Student: The target is indole-3-glycerol-phosphate synthase from Campylobacter: MLIFGHDLIKTPSFIFTHRNFRSEKGAIFCFEYDEKQIKEAKKQGVKFAIFVKEKDEIFLSNALGAEYLIFKDENLAKFGARAAEFYLFDSKILALVKELCHLEKYYEMGVDGVILESFIHLKS

The starting binder is a nanobody, numbered sequentially rather than by an antibody scheme: QLQLVESGGGLVQAGGSMRLSCAASGSISEDLMGWHRQAPGKQRELVAAIHNGDTSYDDSVKGRFTISRDNTKNTVYLQMNSLKVEDTAVYYCARWDIFTGRADYWGQGTQVTVSS

Structure prediction before any mutation:
């Protein structure tokens, strides 16, 4: 299970942006599904994660090269996890969580991991 | 239902300083909080944001404005230094939902007027 947000677990930084991407070595840029932002991220060669809100975004985000698909809705996450297993996605499926607890729930959902909301950094 | 109340606005001369406060009705310690402003005839714009210890600023205010948070008081601050006439606006406090990328709670605003 991937776990993002534990102080003792070394991982890439996740950065929320509402502006332009700045090159940061190894950072993952998070944003909602937006084809202009995806095109710009790919043009700059940065890694990105998508906050997934609907089913079409699952398939399109994986095909467009998102490193991670981040879900708040449990049923959508389960659906995304099944699609990722069936089609052998390169994208990893993450559940957005407020606490690192009850991790067996996310194992049973079939997601690849969890990410703490508070772990997502803000940079200008 | 979260309530946000801004205070601390008023009239100030160019080059002066002012601190805005945003009191929240509940805990905001883990929330993405922002200060926005709307000048007459312009669209509302994000000025500064804070998430945990991370801060972000619009280029027009970098080095002059500082956003901070006191979690024991559920209050977000905007310290404004070296004020310019173009900083004249209604300033709004907001909470953002990082997942949707939208502000979901707004204060009523506080007027800041910078005179030359």
């Amino acid at each position: 299970m991937l776990i993002f947000g534990h102080d003792l677990i070394k991982t890439p930084s996740f950065i929320f942006t509402h502006r332009n991407f700045r090159s940061e070595k190894g950072a993952i840029f998070c944003f909602e599904y937006d084809e202009k932002q995806i095109k710009e991220a790919k043009k700059q060669g940065v890694k990105f994660a998508i906050f997934v809100k609907e089913k079409d975004e699952i398939f399109l985000s994986n095909a467009l090269g998102a490193e991670y698909l981040i879900f708040k809705d449990e049923n959508l996450a389960k659906f995304g996890a099944r699609a990722a297993e069936f089609y052998l996605f390169d994208s990893k499926i993450l559940a957005l969580v407020k606490e690192l607890c009850h991790l067996e729930k996310y194992y049973e959902m079939g997601v690849d991991g969890v990410i703490l909301e508070s772990f997502i950094h803000l940079k200008s | 239902q979260l309530q946000l109340v801004e205070s601390g606005g008023g009239l100030v001369q160019a080059g002066g300083s002012m601190r805005l406060s945003c009191a929240a009705s509940g805990s905001i310690s883990e929330d993405l909080m922002g200060w926005h402003r709307q000048a007459p005839g312009k669209q509302r714009e994000l000025v500064a944001a804070i998430h945990n210890g991370d801060t972000s600023y619009d280029d027009s205010v970098k080095g002059r404005f500082t956003i901070s948070r006191d979690n024991t008081k559920n209050t977000v601050y905007l310290q404004m230094n070296s004020l310019k006439v173009e900083d004249t606006a209604v300033y709004y406090c907001a909470r953002w939902d990082i997942f949707t990328g939208r502000a979901d709670y707004w204060g009523q605003g506080t007027q800041v007027t910078v005179s030359s």

How does it sit on the target?

Tutor: Every structure and binding outcome here is computed, not measured. In the binder's CDR3 loop, I98 rests against target F16, E117 and I120, while F99 lies among target F51, K53, F71, K72 and L96. Binder D97 forms a salt bridge with target K72. CDR2 runs along the target's C-terminal stretch, hydrogen bonding to the backbone of S118, I120 and L122, and L32 of CDR1 also meets target L122. This design is our first reference.

Student: The first trial makes D31E and T100L in the binder. D31 has no stable contact, and the backbone of T100 hydrogen bonds to target K53. True or false: the pair strengthens predicted binding.

Tutor: True, predicted binding improves, and this becomes the reference. E31 forms a salt bridge with target K98, L100 only grazes target K53, and binder L46 leaves target H18. Glutamate's longer reach may help, but neither change is tested alone.

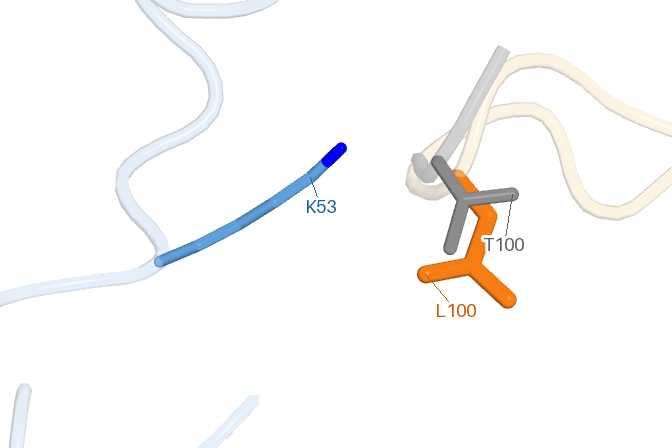
T100L beside target K53, with the old side chain gray, the new one orange and the target blue. Throughout, dashed lines are the polar contacts of just the one model drawn; the discussion ignores those that don't recur across predictions.

Student: Next is I98T, where isoleucine lies against target F16 and I120. Would this variant be expected to bind less well than the reference?

Tutor: Yes, far weaker binding is predicted, so I98 stays. The model finds no reliable placement for the binder. Threonine is smaller and more polar, and probably covers this hydrophobic patch poorly.

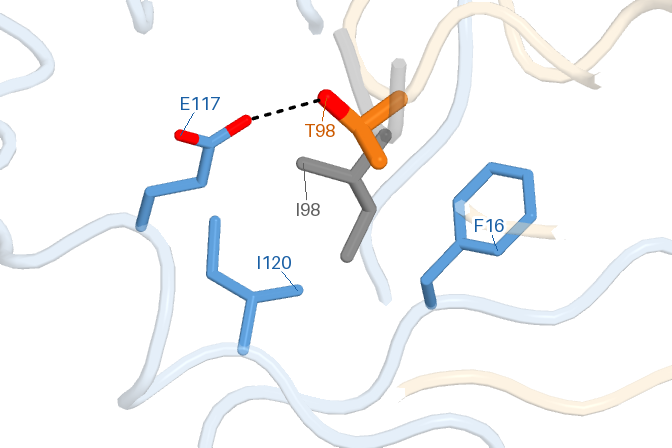
I98T with target F16, E117 and I120.

Student: Now F99W with G101W. F99 sits among target F51, K53, F71, K72 and L96, and G101 just brushes target F16. Would this variant be expected to outcompete the reference?

Tutor: No, it is expected to lose badly and is dropped. No convincing bound arrangement emerges. Two bulky tryptophans may overcrowd the site, though either could be responsible.

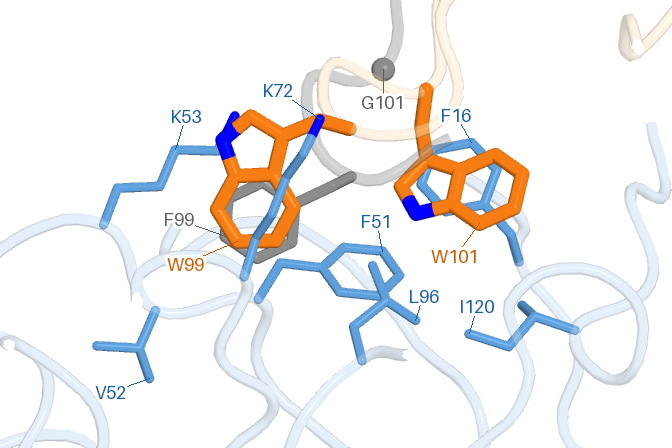
F99W and G101W with target F16, F51, V52, K53, K72, L96 and I120.

Student: D97Q replaces the aspartate paired with target K72. What's the likely effect?

Tutor: Likely a loss in predicted binding, so D97 stays. Glutamine hydrogen bonds to target K72, but has no charge to complement the lysine. That loss seems to outweigh the contacts gained by binder L46 with target H18 and binder I98 with target F51.

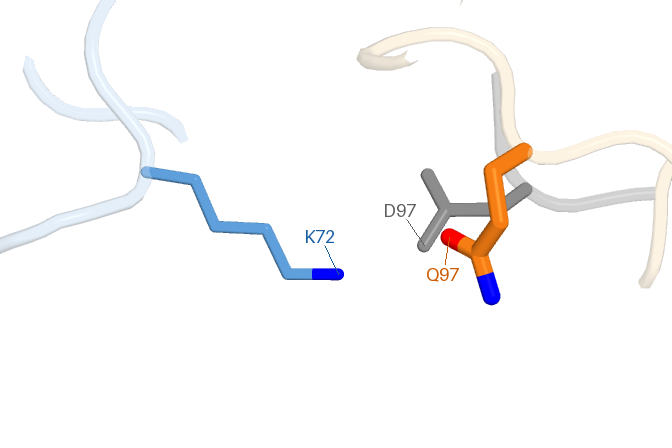
D97Q with target K72.

Student: Binder G101 hardly reaches target F16. If we introduce G101S, should we expect improvement?

Tutor: Yes, improvement is expected, and S101 joins the reference. Serine nestles against target F16 and E32, while binder L100 settles onto target K53. A small side chain probably fills space that glycine leaves empty, and may also steady the loop.

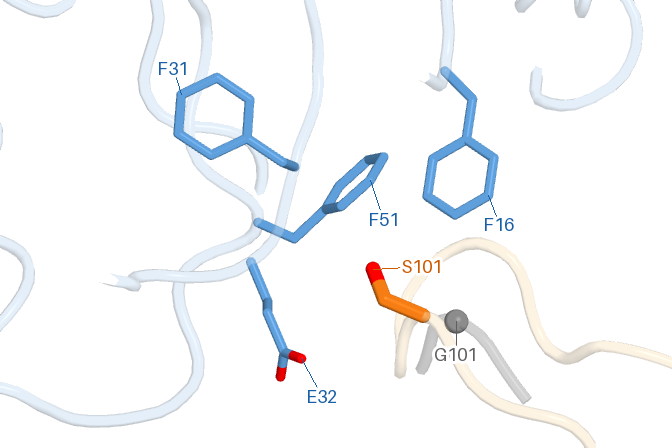
G101S with target F16, F31, E32 and F51.

Student: I50L alters a residue that skims target L122. Predict its effect on complex formation.

Tutor: It is predicted to leave complex formation about the same, and I50 stays. Leucine makes equally faint contact, so rearranging this side chain apparently offers the target nothing new.

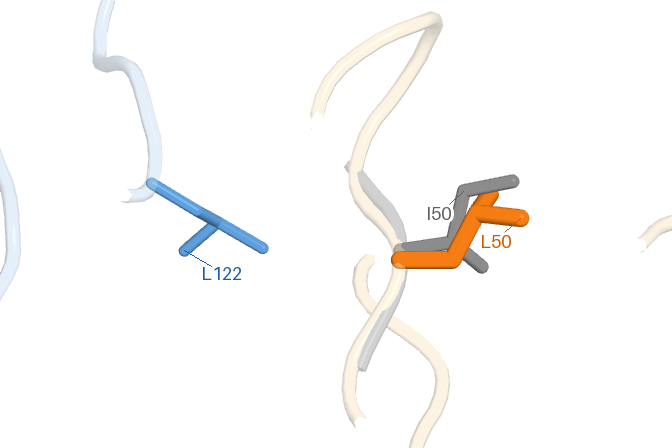
I50L with target L122.

Student: Take H51N with T55A. H51 leans on target S118 and L122 and hydrogen bonds to the I120 backbone; T55 grazes target L122 and K123. True or false: predicted binding strengthens.

Tutor: False; predicted binding weakens, and the reference holds. N51 bonds to the target backbone at S118 and I120 but no longer rests on L122, and A55 has no lasting contact. Binder N52 loses its bond to target S118, and binder D54 its packing against target L122, although binder A49 and S56 gain contacts with that leucine. Poorer cover from position 51 may be the cost, but the changes are not separated.

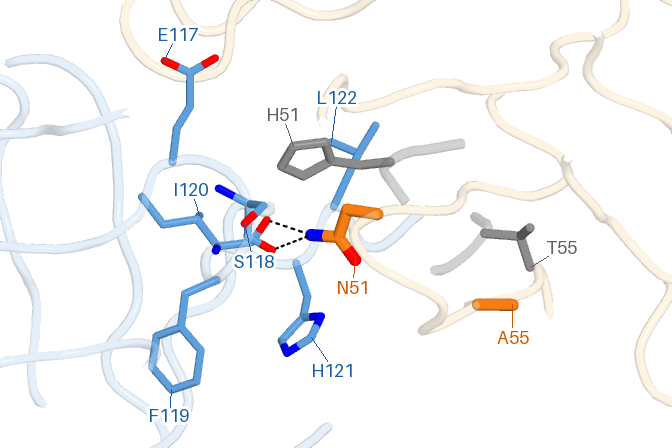
H51N and T55A with target E117 through L122.

Student: Y57L comes with W96Y. Y57 brushes target R19, and W96 lies against target F16. Would weaker binding be expected?

Tutor: Yes, weaker binding is expected, and neither is kept. L57 skims target S124, and Y96 makes no consistent contact. Uncovering target F16 is a plausible cause, even with binder E31 regaining its salt bridge to target K98, though Y57L may contribute.

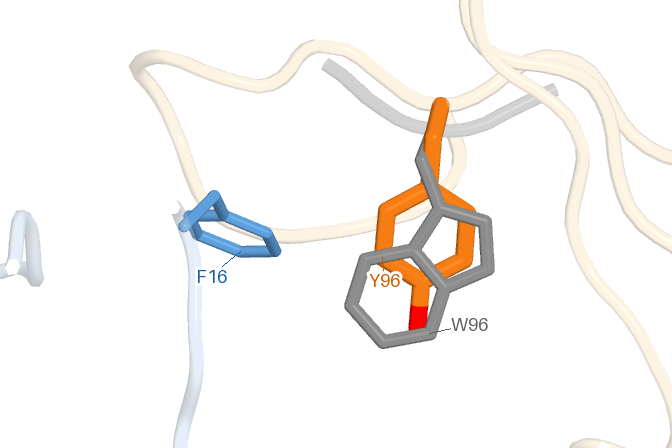
W96Y with target F16.

Student: T55V replaces the threonine at the fringe of target L122 and K123. Would it be expected to outcompete the reference?

Tutor: Plausibly not; the predictions look evenly matched, and T55 stays. Valine has no stable contact, suggesting that this position matters little. A salt bridge appears between binder D59 and target R22 without evident benefit.

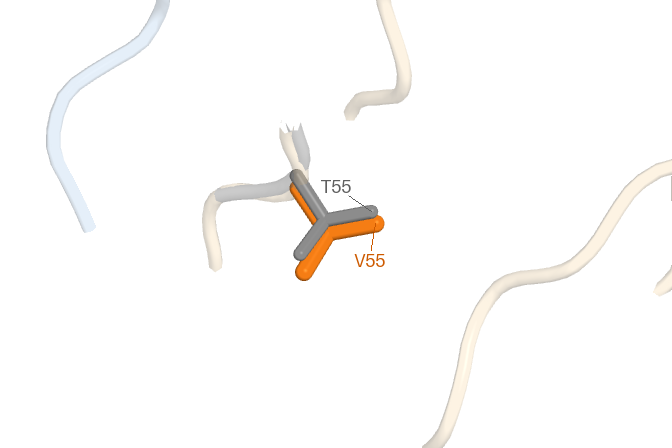
T55V, with no target residue close enough to draw.

Student: What's the likely effect of H51S with D97S? H51 touches target S118, I120 and L122, and D97 pairs with target K72.

Tutor: Likely a large loss in predicted binding, so both are discarded. The binder cannot be placed with confidence. Short, neutral serines probably sacrifice packing in one loop and charge pairing in the other.

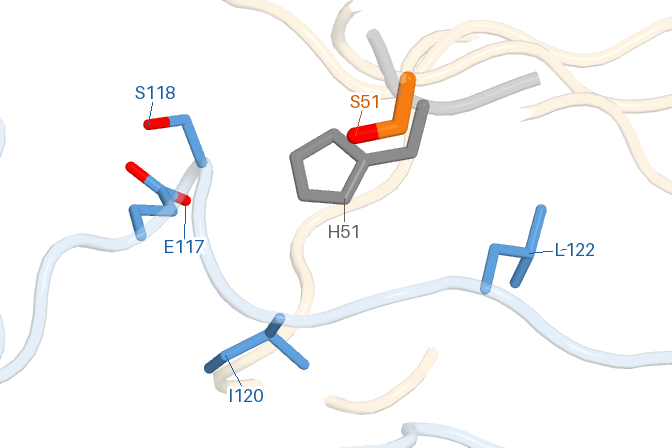
H51S with target E117, S118, I120 and L122.

Student: If we introduce H51Y alone, replacing that same histidine beside target S118, I120 and L122, should we expect improvement?

Tutor: No, expect no meaningful change; the reference stands. Tyrosine still covers target L122 and bonds to the backbone of target E117, while binder N52 loses its bond to target S118. Keeping the packing may matter more than which hydrogen bonds form.

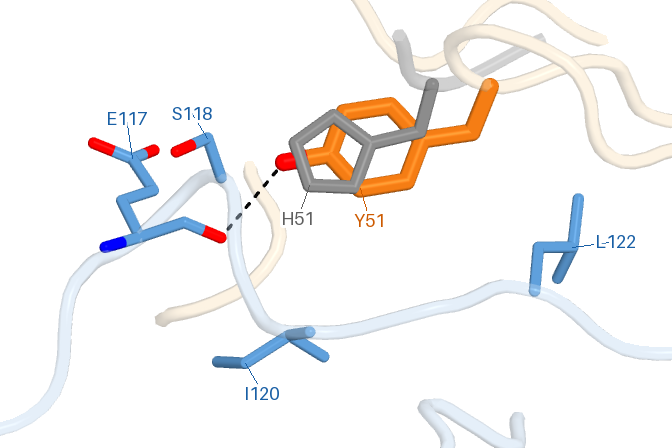
H51Y with target E117, S118, I120 and L122.

Student: Now L32M with H51L. L32 rests on target F16 and L122, and H51 still meets target S118, I120 and L122. Predict the outcome for complex formation.

Tutor: It is predicted to be favored, and both changes enter the reference. M32 keeps the same partners, while L51 retains only target L122. Binder I98 gains target F51, and binder S101 bonds to the backbone of target E32. Meanwhile, binder N52 loses its bond to target S118, binder D54 its packing with target H121, and binder D97 its salt bridge. Better hydrophobic fit may compensate, but neither change can take sole credit.

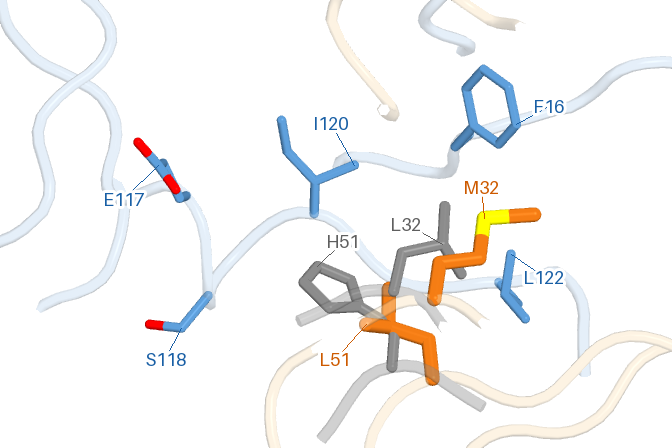
H51L and L32M with target F16, E117, S118, I120 and L122.

Student: Consider Y57Q with I98R. Y57 scarcely touches target R19, and I98 now sits against target F16 and F51. True or false: predicted binding strengthens.

Tutor: False; predicted binding gets much weaker, and neither is kept. Q57 has no steady partner. R98 keeps target F16 and bonds to the target backbone at E117 and I120, but leaves target F51. Binder F99 loses target F71, and binder L100 its backbone bond to target K53. A long, charged side chain probably disturbs this hydrophobic seat, which would fit the I98T result.

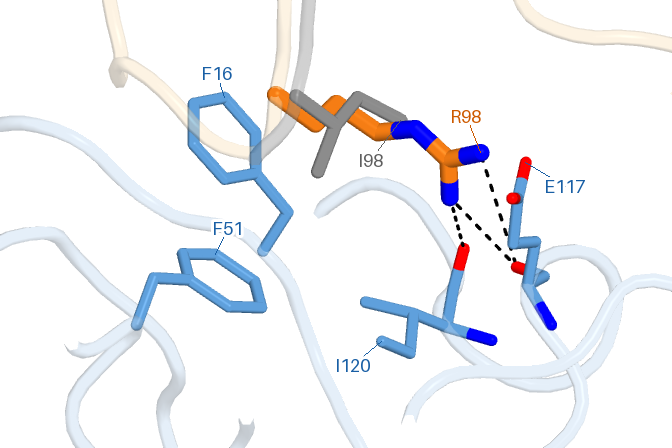
I98R with target F16, F51, E117 and I120.

Student: L51Y replaces the leucine resting on target L122. Would weaker binding be expected than for the reference?

Tutor: No, comparable binding is predicted, and L51 stays. Tyrosine preserves that packing and adds a bond to the backbone of target E117. The bond may only repay the cost of taking polar groups out of water.

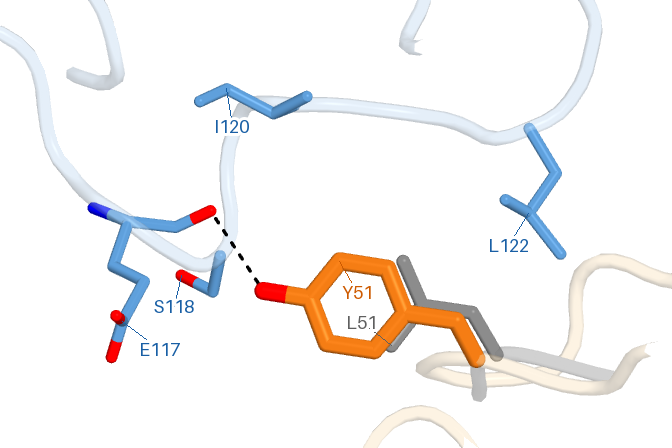
L51Y with target E117, S118, I120 and L122.

Student: And L51K, at that same contact with target L122? Would it be expected to outcompete the reference?

Tutor: Plausibly not; they are modelled as evenly matched, so leucine remains. Lysine lies against target L122 and bonds to the target backbone at E117 and I120. Binder D54 and I98 gain packing with target H121 and I120, respectively. Lysine's hydrocarbon stem seems to stand in for leucine, with no net gain from the extra contacts.

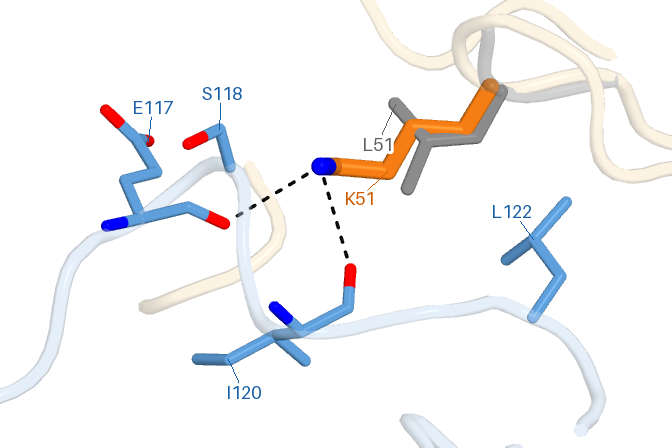
L51K with target E117, S118, I120 and L122.

Student: What's the likely effect of I50M with S101N? I50 grazes target L122; S101 fits against target F16 and E32 and bonds to the latter's backbone.

Tutor: Likely a large loss in predicted binding, and the reference holds. M50 remains marginal. N101 touches and hydrogen bonds to target E32 but leaves target F16. Binder W96, I98 and F99 lose target F16, F51 and L96, respectively. The larger asparagine may unseat CDR3, although I50M cannot be cleared.

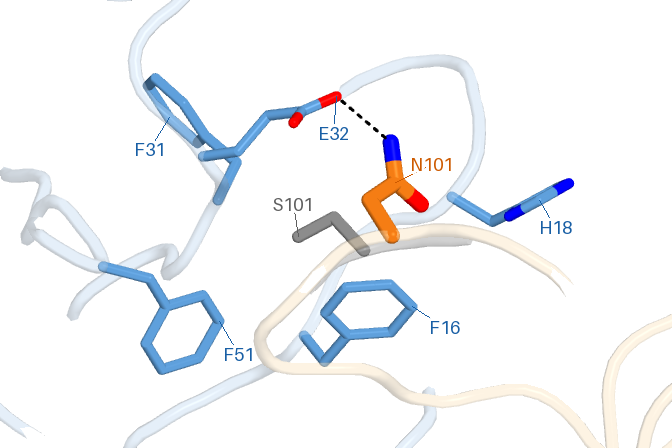
S101N with target F16, H18, F31, E32 and F51.

Student: Take N52R with S56V. N52 now has no stable contact, and S56 only skims target L122. If we introduce both, should we expect improvement?

Tutor: Yes, improvement is expected, and both are kept. R52 lies against target S118 and bonds to the target backbone at S118 and I120. V56 presses against target L122, while binder D54 loses its hydrogen bond to target H121. Arginine's reach and valine's nonpolar surface could each help; their shares are unknown.

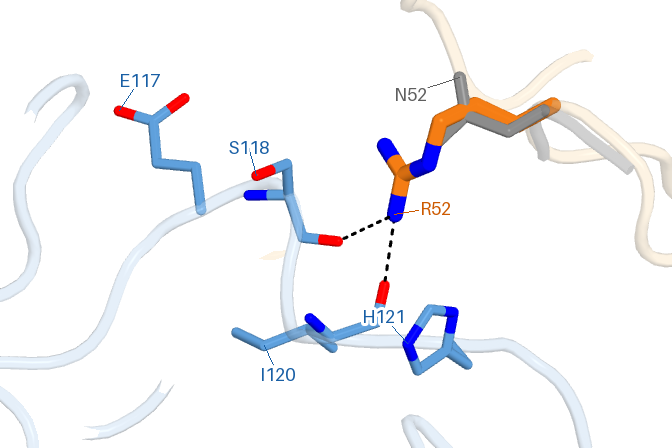
N52R with target E117, S118, I120 and H121.

Student: Which design comes out best overall?

Tutor: The one carrying D31E, L32M, H51L, N52R, S56V, T100L and G101S. It is predicted to bind far better than the start, with a confidently modelled interface: QLQLVESGGGLVQAGGSMRLSCAASGSISEEMMGWHRQAPGKQRELVAAILRGDTVYDDSVKGRFTISRDNTKNTVYLQMNSLKVEDTAVYYCARWDIFLSRADYWGQGTQVTVSS

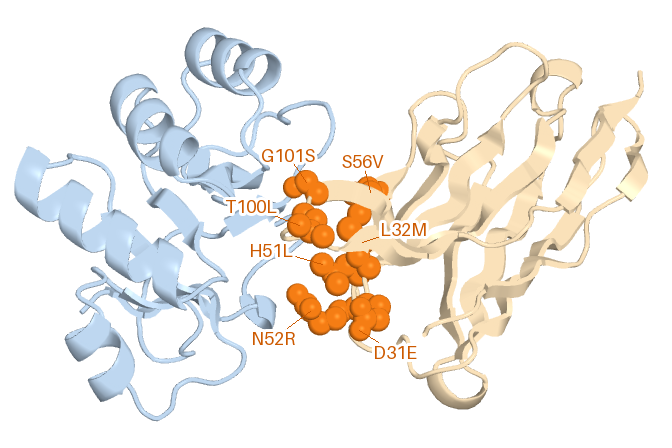
The whole final complex, with the target pale blue, the binder pale orange and the side chains that differ from the start as orange spheres.

Student: So what does this target want from a binder?

Tutor: The predictions favor a closely fitted, hydrophobic CDR3: W96 against target F16 and H18, I98 against target F16 and F51, and F99 among target F51, K53, F71, K72 and L96. Binder L100 meets target K53, and a small serine at binder position 101 is the one gain shown by a single change.

They also favor surrounding target L122 with nonpolar surface, here from binder M32, L51 and V56, while binder R52 and D54 bond to the nearby target backbone. Binder position 51 accepts varied side chains that keep this packing, and conservative changes at 50 and 55 do little.

They disfavor threonine at binder position 98 and, where the salt bridge to target K72 is present, neutralizing binder D97. Paired changes add less certain warnings against arginine at 98, a smaller ring at 96, short polar residues at 51, and extra bulk at 99 or 101. Added hydrogen bonds appear to be a poor trade when they cost hydrophobic packing.